# Fitting a nanobody to a cupin domain

The site on this cupin domain-containing protein from Pseudomonadota posed a mixed chemical problem. Its strands and loops offered prolines and aromatic rings alongside polar side chains and backbone groups. A nanobody had to cover the nonpolar surface without burying polar atoms unpaired. Every structure and binding effect described here was computed rather than measured.

Target sequence: MKALTMRFDANDCLHLGADLSVSRGSNASPFHGFAGFTFTPVSMAGDAPHGGEMHPDGDEILYVVAGRIAVTLELDEVQTIEVGPGQGLIVPRGVWHKVHVLAPAEMVTLSPGPKLEFRAPR

Starting nanobody: QVQLVESGGGLVQAGGSLRLSCAASGFTGSFIISAWYRQAPGKEREWVAAIFGGGGMTRYADSVKGRFTISRDNAKNTVYLQMNSLKPEDTAVYYCNVWAFSTRRRGRDYWGQGTQVTVSA

Folding the sequences together gives this model.
Amino acid sequence: MKALTMRFDANDCLHLGADLSVSRGSNASPFHGFAGFTFTPVSMAGDAPHGGEMHPDGDEILYVVAGRIAVTLELDEVQTIEVGPGQGLIVPRGVWHKVHVLAPAEMVTLSPGPKLEFRAPR
Amino acid sequence: QVQLVESGGGLVQAGGSLRLSCAASGFTGSFIISAWYRQAPGKEREWVAAIFGGGGMTRYADSVKGRFTISRDNAKNTVYLQMNSLKPEDTAVYYCNVWAFSTRRRGRDYWGQGTQVTVSA
């Protein structure tokens, strides 16, 4: 098979397979249905309108390129951790969390699939 | 320019049914969260139902559970709310809300203009 390189940008997400392959993911549902990690560039001006999210299938990485977020995690005790430029956070499997935008953020997520759970919007 | 347009509201007697539609136009991204909200006169807007991701997960407010069903047609970029066994207390303006990634993965929510549902005793 001929090796192919591709430029991608913030409109793309990438699937990282168990075989260490990288391919373009579906924009329709970047997390749903893929058993592996999805690499997603994300721009957030404000909080997403849900009550929290949780990935049952594995740990998630959040990495901030610009701006600042605070992540509230439902560990044994509820913790809120700020993440700024050049910093990241590991969200453990099964942990409910909510991202709060403190300053408009540019970030990358590496999210496990295939399942993603949400709490109802508020 | 992204627009959401609700339709399917109207006047119905208690016990009746209506199907609301929310059609998205000018949209090039993927729906992550689609929801219906409602606002009765003099009340705050309240959440009614949500459908997540590719459409496999739904959530409902307790007041509508078992009577309302949210669904989505991804090919048409349309979200539906089937409302059965309607009660006078369901009278409200119903708003479609979509949270989606658009150009450059910008997470944004979009709102429709609302459609009136009136349930007479």

Residues are numbered sequentially along each chain, not by an antibody scheme. All mutations were in the binder.

## 1. I33M and G54P

I33 in CDR1 packed against target H50, while G54 in CDR2 grazed target S29 and H32. The mutant was predicted to bind better than the starting design and became the best design so far.

M33 reached target P49 and P121 as well as H50, and P54 rested on target H32. Binder F52 gained contact with target H50, although binder R59 lost its salt bridge to target E117. Broader nonpolar packing probably outweighed that loss.

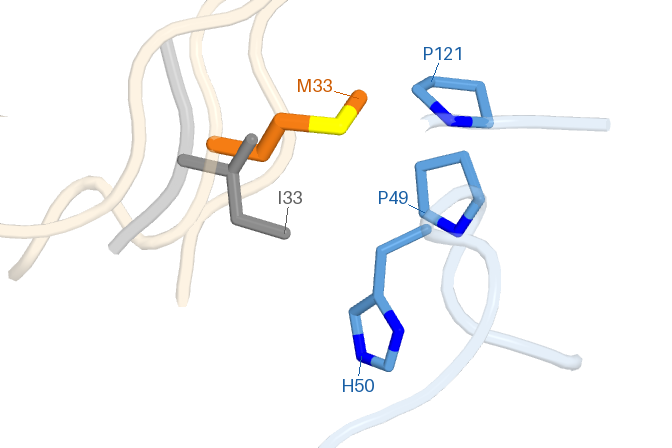
I33M is shown near target P49, H50 and P121, with the old side chain gray, the new one orange and target residues blue. Here and below, any dashes link polar atoms that lie close in one sampled model; the text goes by what most predictions agree on, which may be fewer bonds.

## 2. S30G and F101Y

S30 in CDR1 lay against target A28, and F101 in CDR3 against target F31 and V42. The predicted hold loosened, and the pair was dropped.

G30 only brushed the target, and Y101 lost F31 and scarcely reached V42. Either loss could have been responsible.

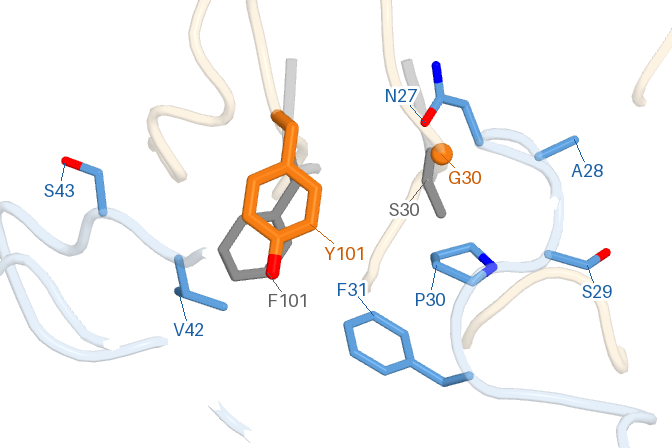
S30G and F101Y are shown with target N27 to F31, V42 and S43.

## 3. S30Y and P54V

S30 touched target A28, and P54 target H32. By prediction, these mutations made little difference to binding, and neither was kept.

Y30 spread across target A28, S29 and P30, and V54 retained H32. Binder R105, however, lost a hydrogen bond to target N11 and packing on V42, perhaps cancelling any gain.

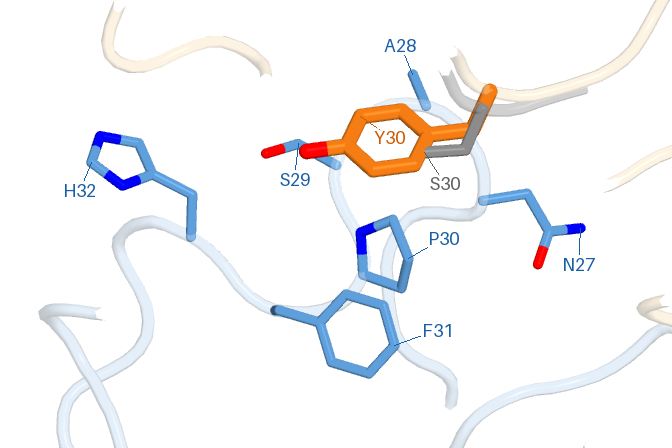
S30Y is shown beside target N27 to H32.

## 4. M57S and R106I

M57 in CDR2 packed on target E117 and F118, whereas R106 in CDR3 grazed target S43. The pair merited attention because it improved predicted binding, and both mutations were carried forward.

S57 made no lasting contact, and I106 remained peripheral. The contacts did not explain the gain.

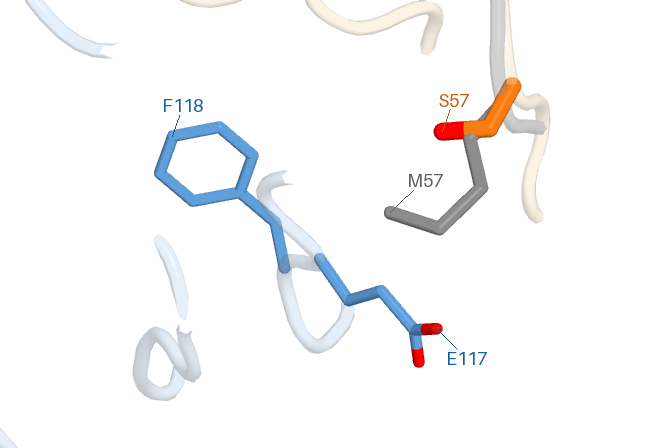
M57S is shown near target E117 and F118.

## 5. S30G and R104S

S30 now packed on target A28 and P30, and the backbone of R104 in CDR3 hydrogen-bonded to target N11. The modelled mutant gripped worse than the best design so far and was set aside.

S104 preserved the bond, which needed no particular side chain. G30 again made only glancing contact, and binder R105 left target P41, so reduced packing was a plausible cause.

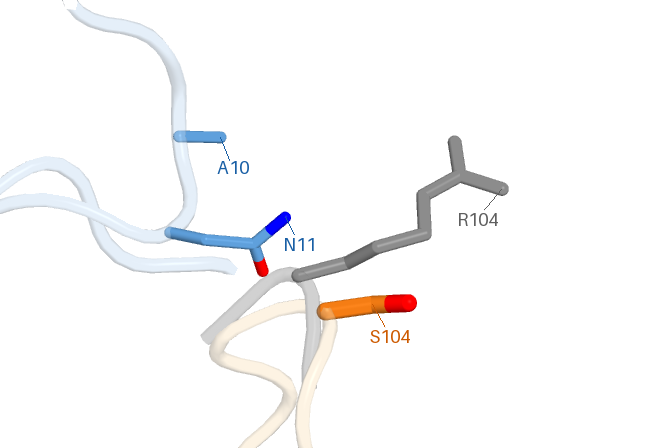
R104S is shown near target A10 and N11.

## 6. F52D

F52 in CDR2 packed against target F118. The mutant was predicted to be a far worse binder than the best design so far and was discarded.

No reliable bound arrangement emerged. Aspartate probably failed because it replaced an aromatic contact with a charge that is costly to remove from water.

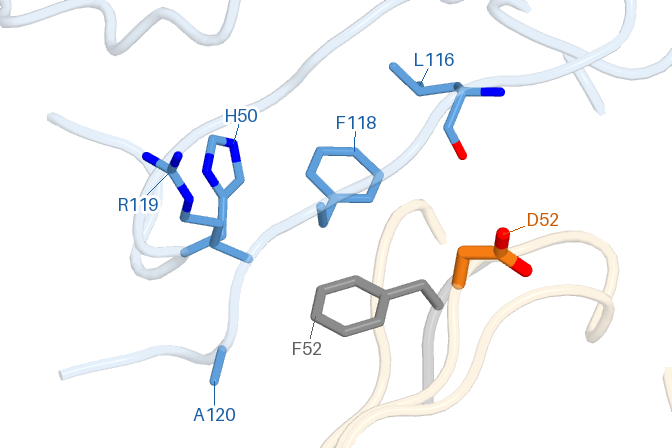
F52D is shown with target H50, L116 and F118 to A120.

## 7. G29S and F101Y

G29 in CDR1 had no stable contact, while F101 touched target F31 and V42. The computed hold was looser, so neither mutation was adopted.

S29 stayed clear of the target. Y101 kept F31 but lost V42, as did binder R105, and new contacts elsewhere apparently did not compensate. The added hydroxyl may have suited this nonpolar patch poorly.

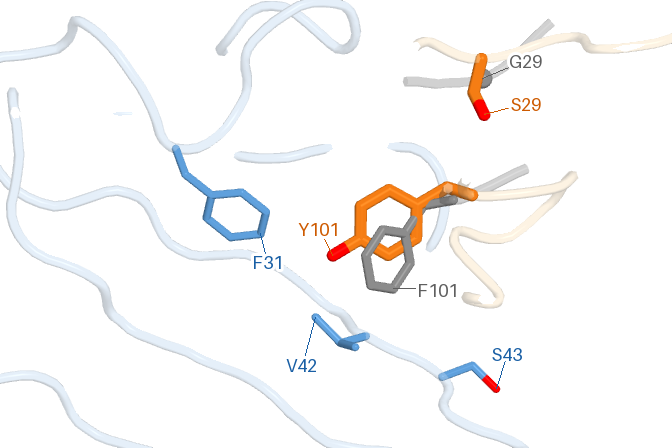
F101Y and G29S are shown with target F31, V42 and S43.

## 8. F101Y and R104S

F101 covered target F31 and V42, and the R104 backbone bonded to target N11. Together the mutations were predicted to impair binding severely, and they were rejected.

The complex could not be modelled with confidence, leaving no contacts to explain the size of the loss.

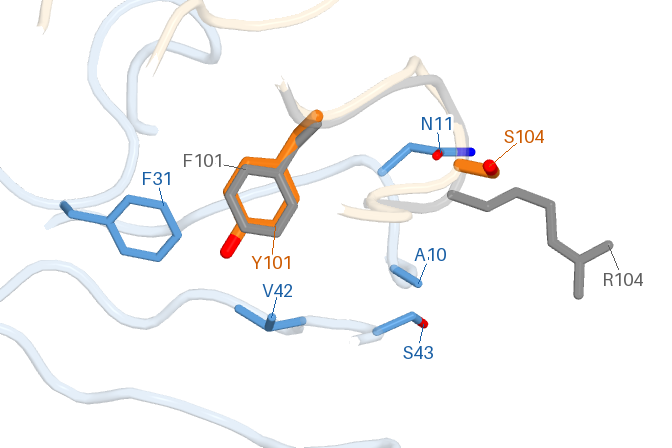
F101Y and R104S are shown with target A10, N11, F31, V42 and S43.

## 9. M33Q

M33 lay against target P49, H50 and P121. This single mutation was instructive because it greatly weakened predicted binding; methionine was retained.

Q33 packed on H50 and hydrogen-bonded to its backbone but lost both prolines. Glutamine is similar to methionine in length, suggesting that nonpolar character mattered more here than an extra hydrogen bond.

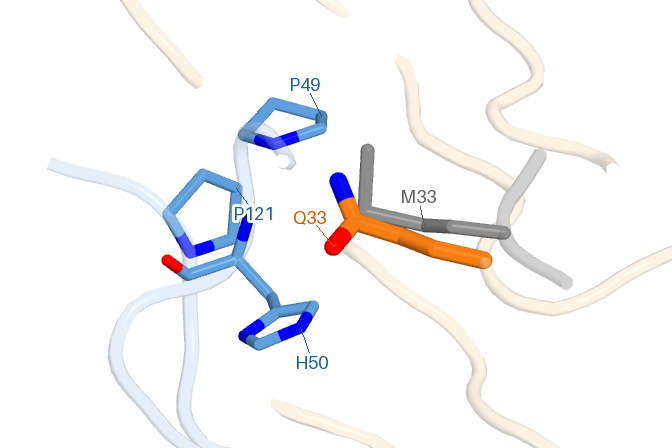
M33Q is shown near target P49, H50 and P121.

## 10. F52W, P54I, R105A and G107P

F52 touched target F118, and P54 target H32. In CDR3, R105 hydrogen-bonded to target N27 and packed along T40 to V42, and both R105 and G107 paired their backbones with target S43. The mutant was predicted to grip far worse and was abandoned.

Its placement was uncertain. Alanine removed a long side chain and proline a backbone hydrogen-bond donor, but no single mutation could be blamed.

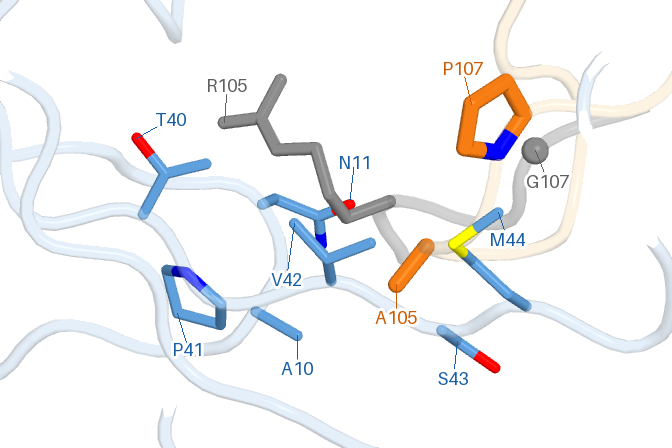
R105A and G107P, laid onto the earlier design's pose, are shown with target A10, N11 and T40 to M44.

## 11. S30G, I32T, R59Y and W99Q

In CDR1, S30 touched target A28 and P30, and I32 target F31 and F118. R59 in CDR2 bonded to the target F118 backbone and packed on A120, while W99 in CDR3 covered target A48 to H50. The mutant was a far worse predicted binder than the best design so far and was not kept.

No dependable complex resulted. Making two hydrophobic contact residues smaller and more polar may have contributed.

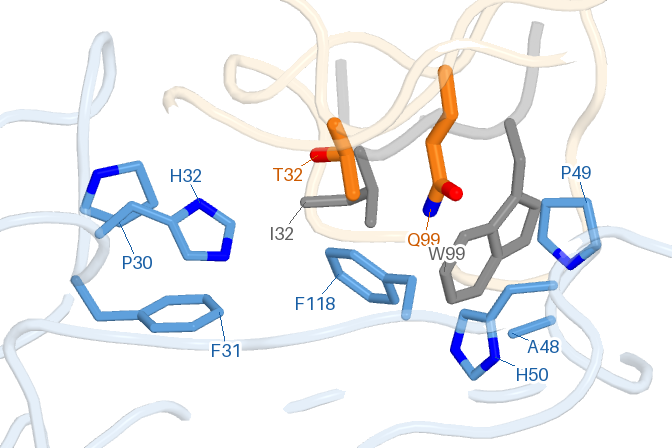
W99Q and I32T are shown with target P30 to H32, A48 to H50 and F118.

## 12. F101Y, T103S, R104S and G107A

Within CDR3, F101 packed on target F31 and V42, T103 grazed target N11, and the R104 and G107 backbones bonded to target N11 and S43, respectively. The predicted hold slackened, and the set was dropped.

These contacts survived, and S104 added a bond to N11, but binder R105 lost target V42. That loss had accompanied every confidently modelled F101Y mutant, hinting that tyrosine disturbed the loop.

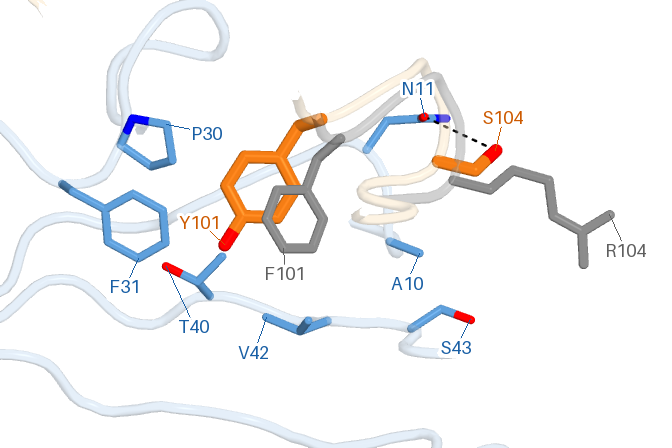
F101Y and R104S are shown with target A10, N11, P30, F31, T40, V42 and S43.

## 13. M33L and I106S

M33 packed on target P49, H50 and P121, and I106 brushed target S43. In the model, the pair impaired binding and was discarded.

Both replacements kept the same partners, yet binder R105 lost its packing along target T40 to V42. The harm may therefore have been indirect.

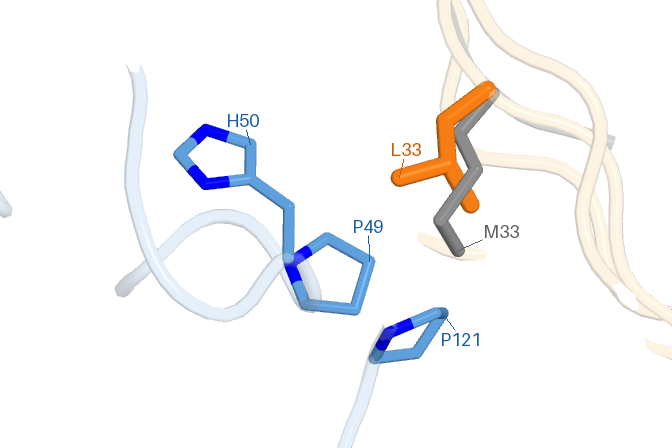
M33L is shown near target P49, H50 and P121.

## 14. I106L and D109G

In CDR3, I106 grazed target S43 and D109 grazed target P49. The pair was notable for weakening predicted binding and was not adopted.

L106 packed on S43, and G109 made no steady contact. Binder F101 lost target F31 and binder R105 lost target V42, suggesting a shift in the loop.

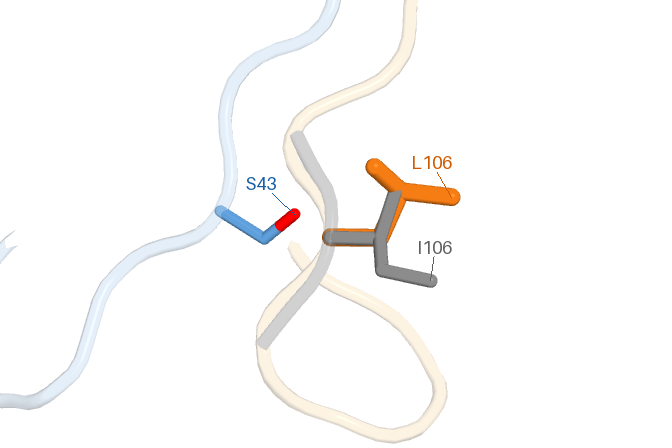
I106L is shown beside target S43.

## 15. R105H

R105 packed along target T40 to V42 and hydrogen-bonded to N27 and the S43 backbone. With histidine, the binder was predicted to grip better, and it became the best design so far.

H105 kept both bonds, added others to the target A10 and P41 backbones, and packed on target D12, C13, P30, T40 and P41. A compact ring that can donate and accept hydrogen bonds probably fitted this partly polar site better than arginine.

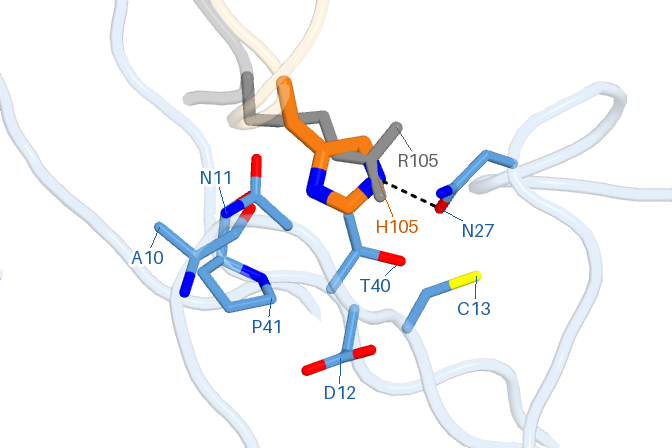
R105H is shown with target A10 to C13, N27, T40 and P41.

## 16. G29S, R104S, I106V and G107L

G29 lacked a steady partner, and R104 packed on target A10 and bonded to N11. I106 touched target S43, with which G107 paired its backbone. The mutant was predicted to bind better than the best design so far and replaced it.

L107 kept the pairing and added packing on target F31, V42 and M44. S29 met target N27, while S104 and V106 barely reached the target. Leucine's nonpolar contacts offered the likeliest explanation, although G107L was not tested alone.

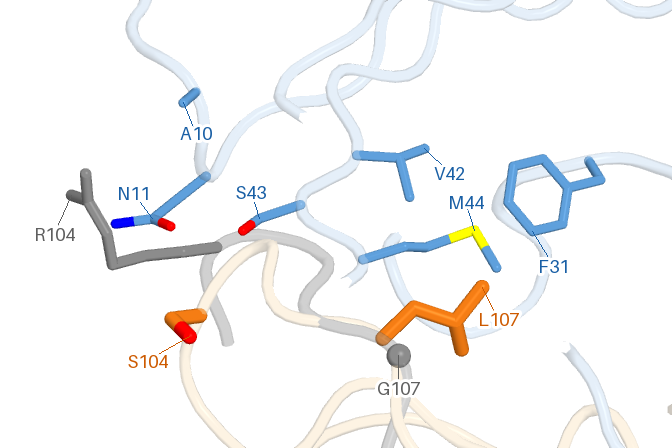
G107L and R104S are shown with target A10, N11, F31 and V42 to M44.

## 17. G53W and L107V

G53 in CDR2 grazed target H32, and L107 packed on target F31, V42 and M44. The predicted hold became far looser, and both mutations were rejected.

V107 retained the backbone bond to target S43 but lost the packing. W53 only brushed target F118, and binder P54 left target H32. Valine's shorter reach, tryptophan's bulk or both could have been responsible.

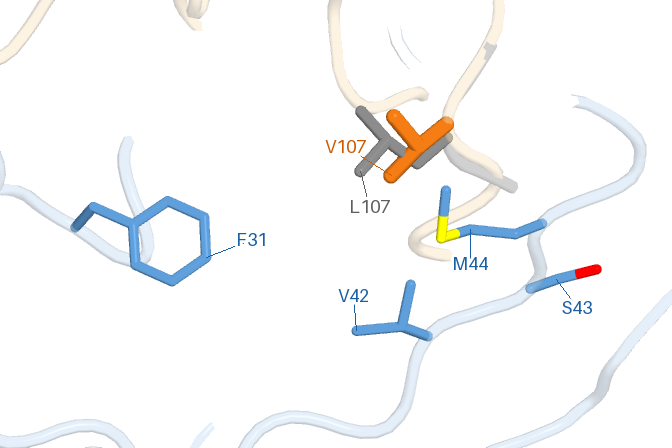
L107V is shown with target F31 and V42 to M44.

## What the predictions favored

Mutant 16 was the best overall, predicted to bind far better than the starting design. It carried G29S, I33M, G54P, M57S, R104S, R105H, R106V and G107L.

Final sequence: QVQLVESGGGLVQAGGSLRLSCAASGFTSSFIMSAWYRQAPGKEREWVAAIFGPGGSTRYADSVKGRFTISRDNAKNTVYLQMNSLKPEDTAVYYCNVWAFSTSHVLRDYWGQGTQVTVSA

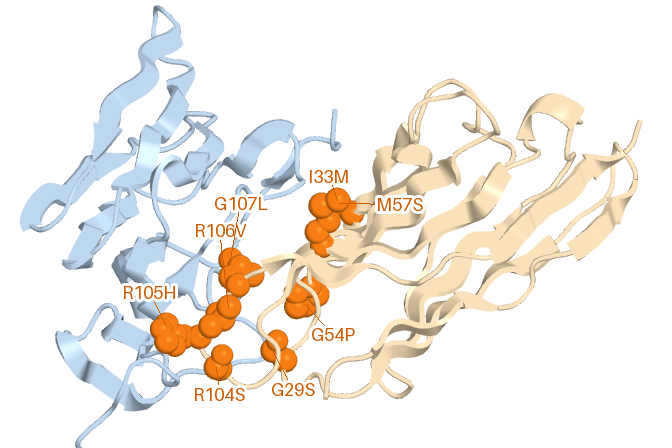
The final complex is shown with the target pale blue, the binder pale orange and side chains that differ from the start as orange spheres.

The predictions favored nonpolar binder side chains over the target's rings: M33 against P49, H50 and P121, F52 against F118, and F101 and L107 against F31 and V42. Binder I32, W47, P54 and W99 extended this packing, although their individual contributions were not isolated.

Polar recognition centered on binder H105, which in the final model hydrogen-bonded to target N11 and E106 and, like binder L107, paired its backbone with target S43. Binder S30 and R59 bonded to the target backbone at A28 and F118.

The clearest changes to avoid were glutamine at binder position 33 and aspartate at 52. Tyrosine at 101 and glycine at 30 appeared only in mutants with weaker predicted binding, though always alongside other mutations. Overall, the predictions favored preserving nonpolar packing and the backbone pairing with target S43, with a compact polar ring at binder position 105.